The target is Immunity protein 53 from Streptosporangiales, or possibly one domain of it: MAHDLRGPVIRQLAESGGPFHHWRGDDEDGGIWLFETVEGEGEHWAVRQIEIDPARVPHRYWWRHLEDRRGFLTDQAVEIWSLTQISAEAFEAVWRSQD

The starting design is an 89-residue minibinder: NNRSDFYQKLLKIFLKRLEKDLDDDDLIESLLELLIGMLEAVEEEEDFKIEEESRKKILEVIEKLAKSGNSKFEEIKEEFEKIKEKLSQ

Structure prediction before any mutation:
Amino acid sequence: MAHDLRGPVIRQLAESGGPFHHWRGDDEDGGIWLFETVEGEGEHWAVRQIEIDPARVPHRYWWRHLEDRRGFLTDQAVEIWSLTQISAEAFEAVWRSQD
Amino acid sequence: NNRSDFYQKLLKIFLKRLEKDLDDDDLIESLLELLIGMLEAVEEEEDFKIEEESRKKILEVIEKLAKSGNSKFEEIKEEFEKIKEKLSQ
């Protein structure tokens, strides 16, 4: 049986990692993407992710909820050069809106 | 494969952070868990591998931990000896 490493590793980055950075991207269809990242090996890796579809319904991904039928926490380096840096508070406001 | 690449990059992050602070007990435990899982994946998945450069770095960091006198490492050092043995295969 293959061991599922992804959850535990992302948890460890989220709990012992830092500093955290926050990013926003917009896609051509009106969707919005928000990321919380940790820098490593010259790249940024997502520990939390929010996808907002055009109907303004956020979908959250993190180590306790890596994927569902709508999406998944990216396992690729986040391409920050195409994103806008945002504050931790701006990210958190959207994140908590779904509590 | 993408999964193997992903975990090897995260492994490098853990190793680099630990080298900067050999007294990080939580990270020592996290490294052990990651290594156990990756070595299981190497045995179970045909195309999951740990690159030779990563293998060398793991051994180097384990040796630094052993020399550091860190009490958490000493508590779990038998598990790291098992890791070292598997990496030699």

The site spans a helical stretch of the target, including Arg6, Val9, Gln12 and Leu13, and strands carrying Glu43 and Trp45. The binder meets it mainly through its first helix. Every structure and binding effect described here is computed, not measured. Each step makes one or two swaps in the template, the best design so far, and is compared with it.

Is predicted binding worse or better with Phe6Lys? Worse. The binder's Phe6 packs against target Arg6, Trp45 and Asp75, whereas the lysine variant cannot be placed with confidence. Lysine probably suits this spot poorly because it trades a broad nonpolar face for a positive charge near Arg6.

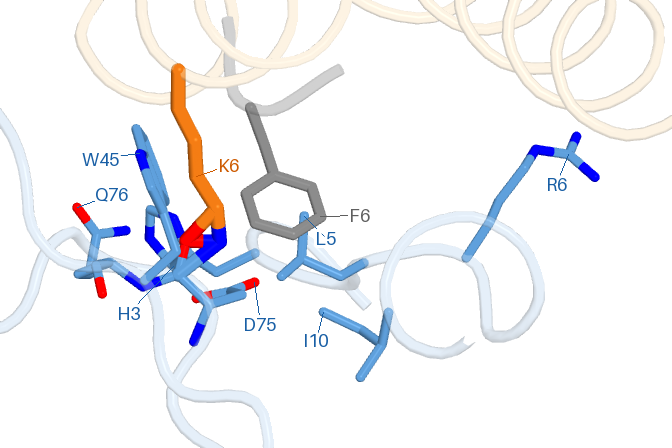
Phe6Lys near target Arg6, Trp45 and Asp75, with the old side chain gray, the new one orange and target residues blue. In every panel, a dashed line is a polar contact in that particular model; the text goes by what most predictions agree on, which may be fewer bonds.

Is the computed effect of Phe6Met on affinity positive, negative, or null? Roughly null. Flexible, nonpolar methionine may stand in for the ring against target Arg6 and Trp45, though its placement is too uncertain to confirm that. The template keeps Phe6.

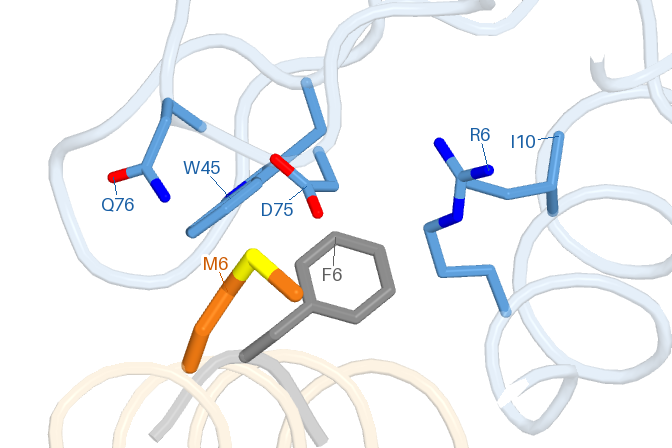
Phe6Met beside target Arg6, Ile10, Trp45 and Asp75.

Up, down, or flat: expected binding after Arg17Thr? Down. The binder's Arg17 hydrogen-bonds to the backbone of target Gly18. Threonine is probably too short to reach it, although no reliable model of this complex emerges.

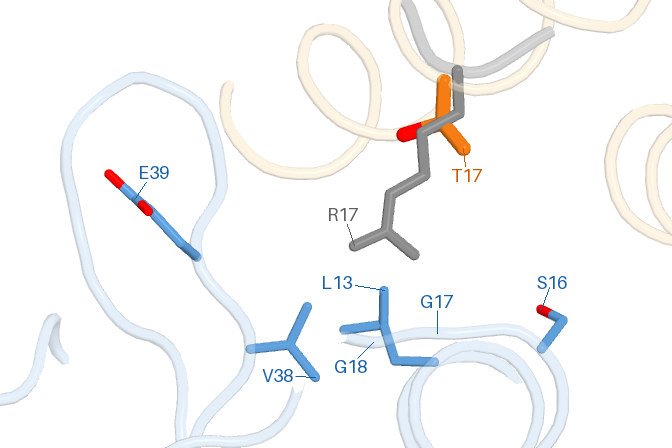
Arg17Thr laid onto the template's pose, near target Leu13, Ser16 and Gly18.

Do Asn2Ser and Lys16Gly together make modelled binding worse or better? Worse. Binder Asn2 and Lys16 only graze target Gln76 and Glu41, respectively, and the variant's docking is uncertain. Glycine may loosen the first helix, but neither swap can be singled out.

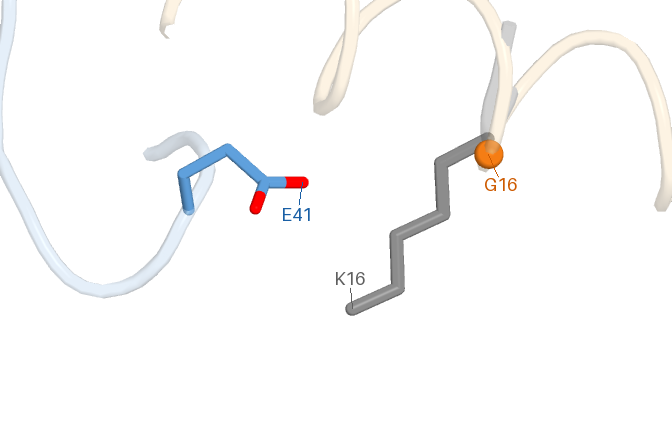
Lys16Gly laid onto the template's pose, near target Glu41.

Is the predicted effect of Phe14Trp with Glu44Asn positive, negative, or null? Negative. Binder Phe14 rests on target Gln12 and Leu13, and binder Glu44 hydrogen-bonds to the backbone of target Ala2. The larger ring could crowd its neighbors, or the shorter asparagine could miss its partner. With no dependable pose, both remain possible.

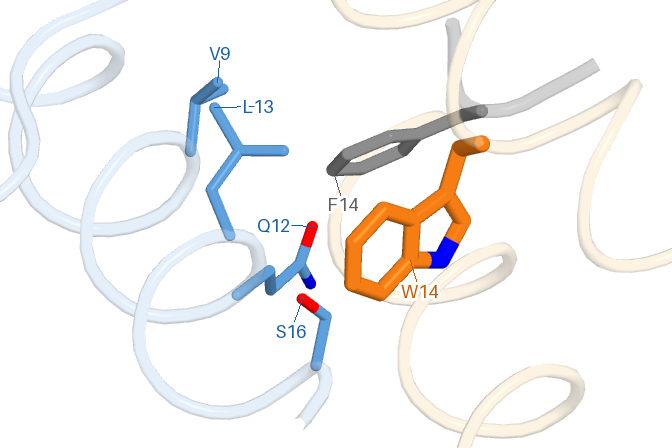
Phe14Trp beside target Val9, Gln12, Leu13 and Ser16.

Does computed binding go up, down, or stay flat after Lys16Glu? Down. The binder's lysine makes only glancing contact with target Glu41, but a glutamate here would bring like charges together. Repulsion is a plausible cause, though the variant's position on the target is unresolved.

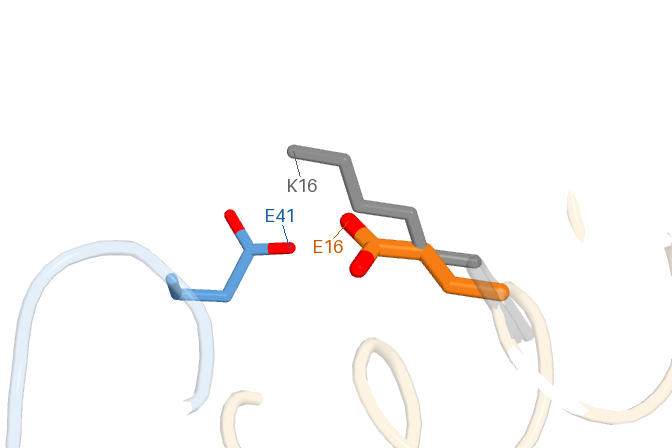
Lys16Glu near target Glu41.

Is binding expected to be worse or better with Tyr7Arg and Lys9Arg? Worse. Binder Tyr7 lies against target Leu5 and Val9 and hydrogen-bonds to the Arg6 backbone, while binder Lys9 pairs with target Glu43 and leans on Trp45. Losing an aromatic ring seems more disruptive than exchanging positive side chains, but the swaps come together and yield no trustworthy pose.

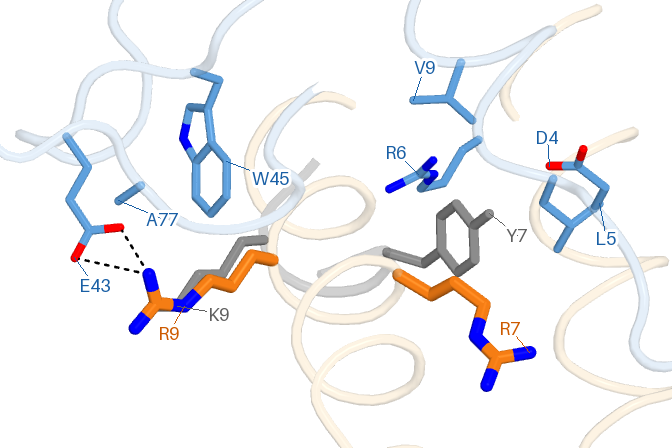
Tyr7Arg and Lys9Arg among target Leu5, Arg6, Val9, Glu43 and Trp45.

Is the modelled effect of Leu10Asn on affinity positive, negative, or null? Strongly positive. Asparagine packs against target Val9 just as leucine does, so the differences lie elsewhere. Binder Phe6 gains target Ile10, binder Glu33 gains target Pro8, and binder Tyr7 moves its backbone hydrogen bond from target Arg6 to Leu5. The more compact, polar residue may let the helices settle differently. Asn10 enters the template.

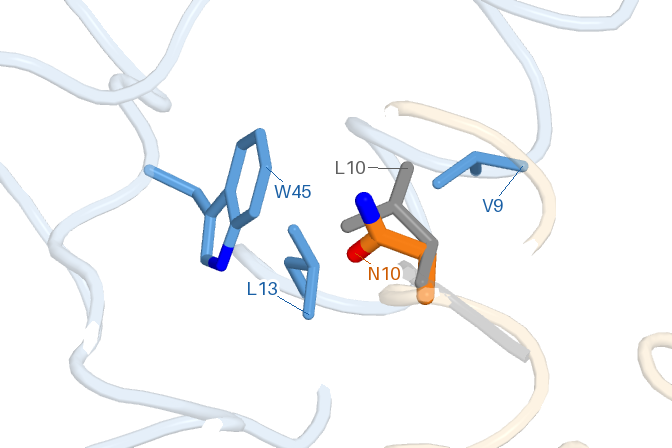
Leu10Asn beside target Val9, Leu13 and Trp45.

Up, down, or flat: predicted binding after Arg3Lys? Sharply down. Binder Arg3 merely brushes target Ala2, and lysine makes no lasting contact, which hardly explains so large a drop. Binder residues 10, 13 and 17 gain contacts with target Leu13, but Tyr7 loses its bond to target Leu5, Phe14 leaves Val9 and Leu27 leaves Gln12. The binder may be seated less well overall.

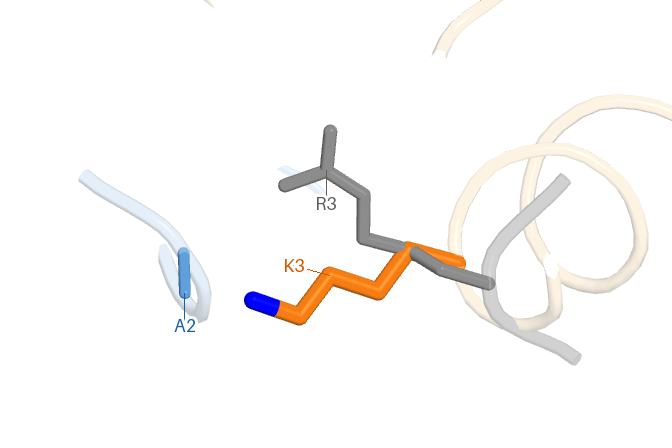
Arg3Lys near target Ala2.

Is computed binding worse or better with Asp24Ser? Worse. Neither side chain in this binder loop touches the target steadily, so any effect is probably indirect. New contacts form with target Val9, Gln12 and Trp45, yet binder Tyr7 again loses its hydrogen bond to target Leu5, and Phe14 its packing on Val9.

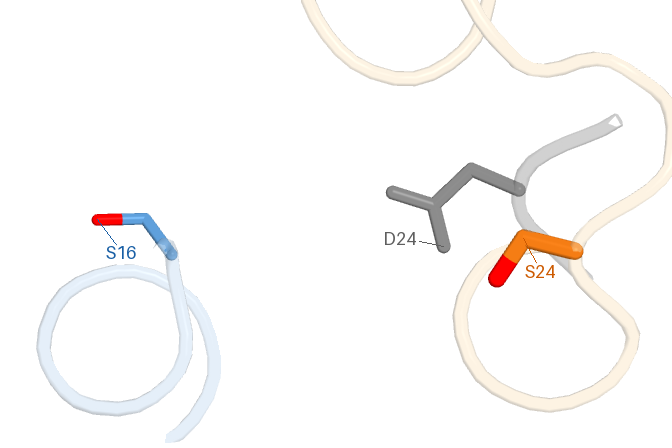
Asp24Ser near target Ser16.

Is the expected effect of Ala41Trp positive, negative, or null? Positive. Alanine in the binder's second helix scarcely reaches target Ala2, whereas tryptophan covers Ala2, His3 and Leu5. Binder Tyr7 also gains packing on target Val9 and recovers its bond to the Arg6 backbone. The broad ring seems to fill unused space, and Trp41 joins the template.

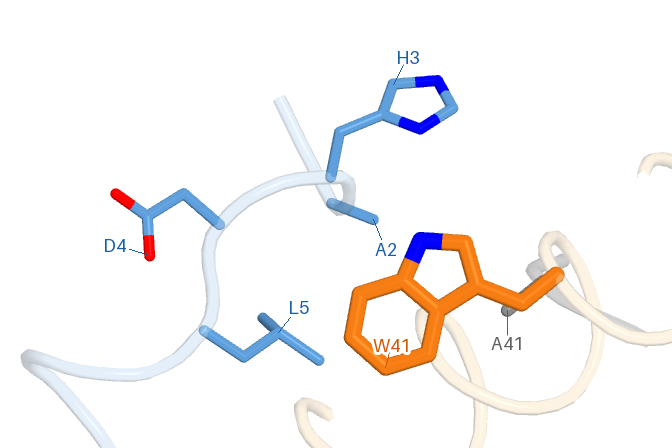
Ala41Trp beside target Ala2, His3, Asp4 and Leu5.

Does modelled binding go up, down, or stay flat after Lys16Phe with Asp26Ser? Up. Binder Lys16 by now forms a salt bridge with target Glu41, which phenylalanine gives up without finding a steady partner. Binder Ser26 hydrogen-bonds to target Gln12, which aspartate only skims. Binder Phe14 gains target Leu13, Leu34 gains Val9 and Arg17 bonds to the Gly18 backbone, while Lys9 and Lys12 lose some packing on the target's glutamates. Neither swap earns the credit alone, and the template takes both.

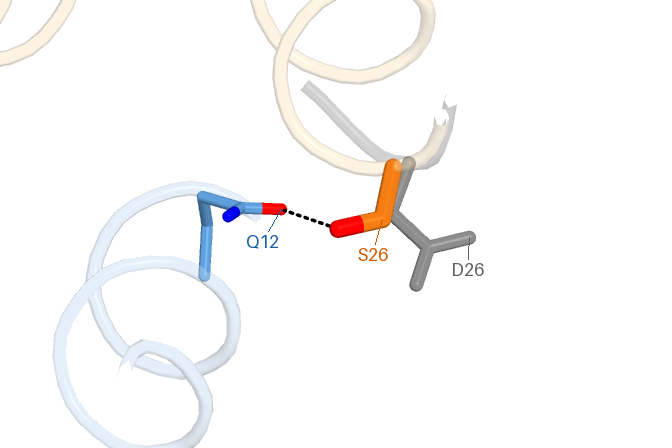
Asp26Ser beside target Gln12.

Is predicted binding worse or better with Asp5Trp and Ser26His? Much worse. Binder Asp5 sits at the fringe of target Trp45, and Ser26 bonds to target Gln12. Either added ring could crowd the interface, and histidine may forfeit that bond, but the complex is too uncertain to tell.

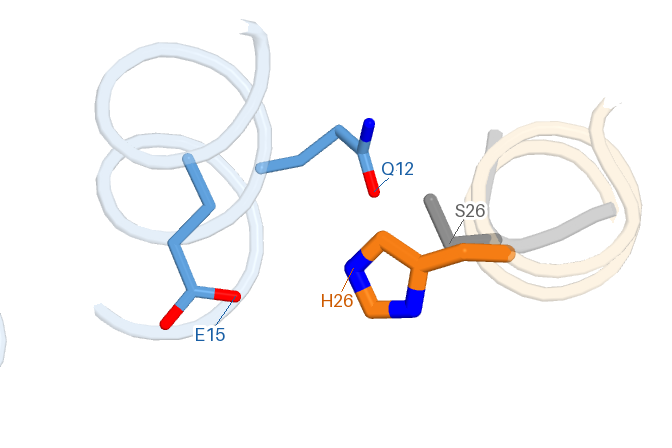
Ser26His laid onto the template's pose, near target Gln12 and Glu15.

Is the computed effect of Asn10Leu with Trp41Leu positive, negative, or null? Strongly negative, with no convincing pose. Binder Asn10 contacts target Val9, and Trp41 covers target His3 and Leu5. The pair undoes one earlier gain and removes the ring behind another, so both may contribute.

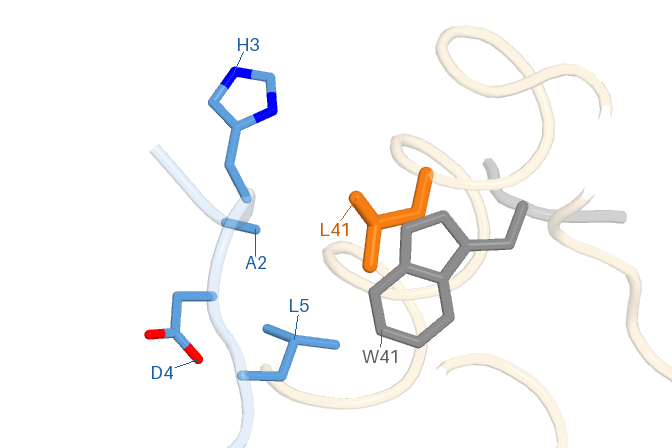
Trp41Leu beside target Ala2, His3, Asp4 and Leu5.

Up, down, or flat: expected binding after Trp41Gln? Far down. Glutamine packs only on target Ala2, leaving His3 and Leu5. Binder Tyr7 loses its bond to target Arg6 and Glu33 leaves Pro8, although binder Ile13 gains target Leu13. This single swap suggests that the position needs tryptophan's broad surface.

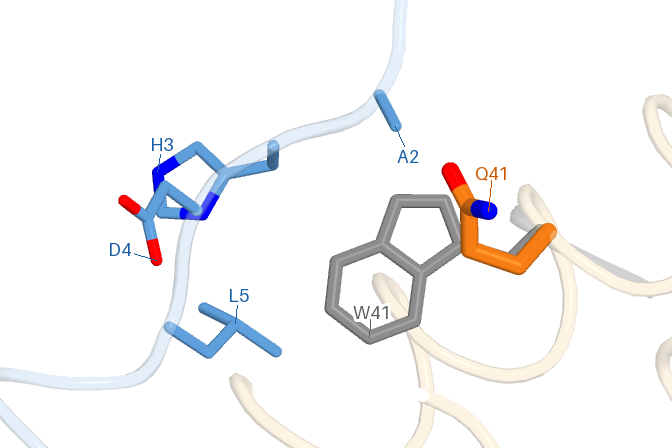
Trp41Gln beside target Ala2, His3, Asp4 and Leu5.

Is modelled binding worse or better with Arg17Leu? Much worse. Binder Arg17 hydrogen-bonds to target Ser16 and the Gly18 backbone, while leucine's side chain cannot form such bonds and hardly meets Ser16. Binder Phe14 loses target Leu13 and Leu34 loses Val9, and new packing on target Glu41 does not compensate. Together with the threonine result, this suggests a need for a long hydrogen-bond donor.

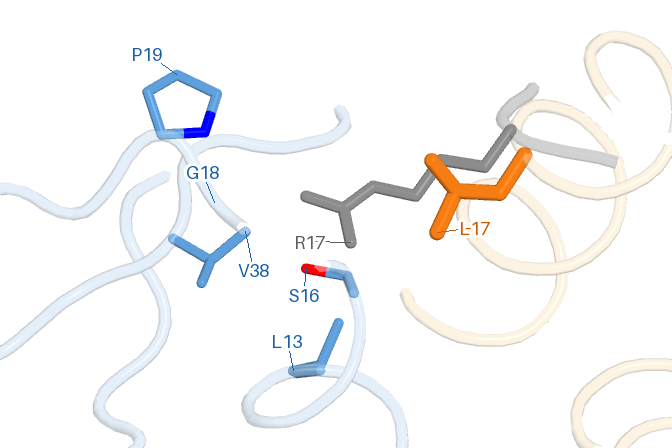
Arg17Leu near target Leu13, Ser16, Gly18 and Pro19.

The best design carries Leu10Asn, Lys16Phe, Asp26Ser and Ala41Trp. It is predicted to bind far better than the start, through a confidently modelled interface.

Its sequence is: NNRSDFYQKNLKIFLFRLEKDLDDDSLIESLLELLIGMLEWVEEEEDFKIEEESRKKILEVIEKLAKSGNSKFEEIKEEFEKIKEKLSQ

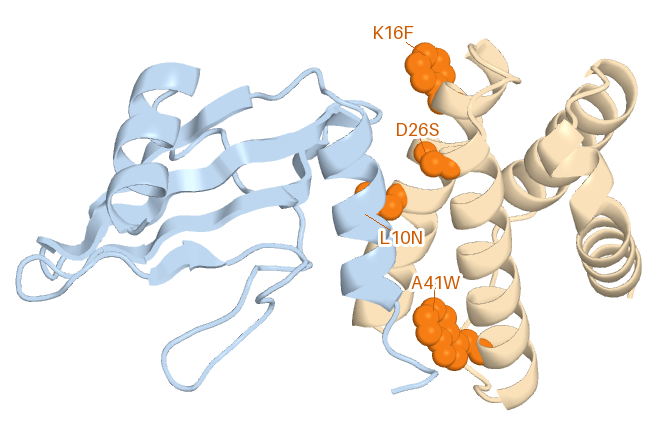
The final complex, with the target pale blue, the binder pale orange and side chains that differ from the start as orange spheres.

For this target, the predictions favor aromatic rings along the site. Binder Phe6 lies against target Arg6, Val9, Ile10 and Trp45, Tyr7 against Leu5 and Val9, Phe14 against Val9, Gln12 and Leu13, and Trp41 against His3 and Leu5. The clearest evidence is for tryptophan at 41, while methionine at 6 appears tolerable.

They also favor well-placed polar groups: asparagine over leucine at binder position 10, and arginine at 17 to reach target Ser16 and Gly18. Binder Ser26 and Ser30 bond to target Gln12, and Lys9 and Lys12 pair with target Glu43 and Glu41, though none of these four is tested alone.

The predictions argue against lysine at binder position 6, glutamate at 16, threonine or leucine at 17, and smaller side chains at 41. They also favor keeping the binder's Arg3 and Asp24, where modest swaps lower computed binding despite little or no direct contact.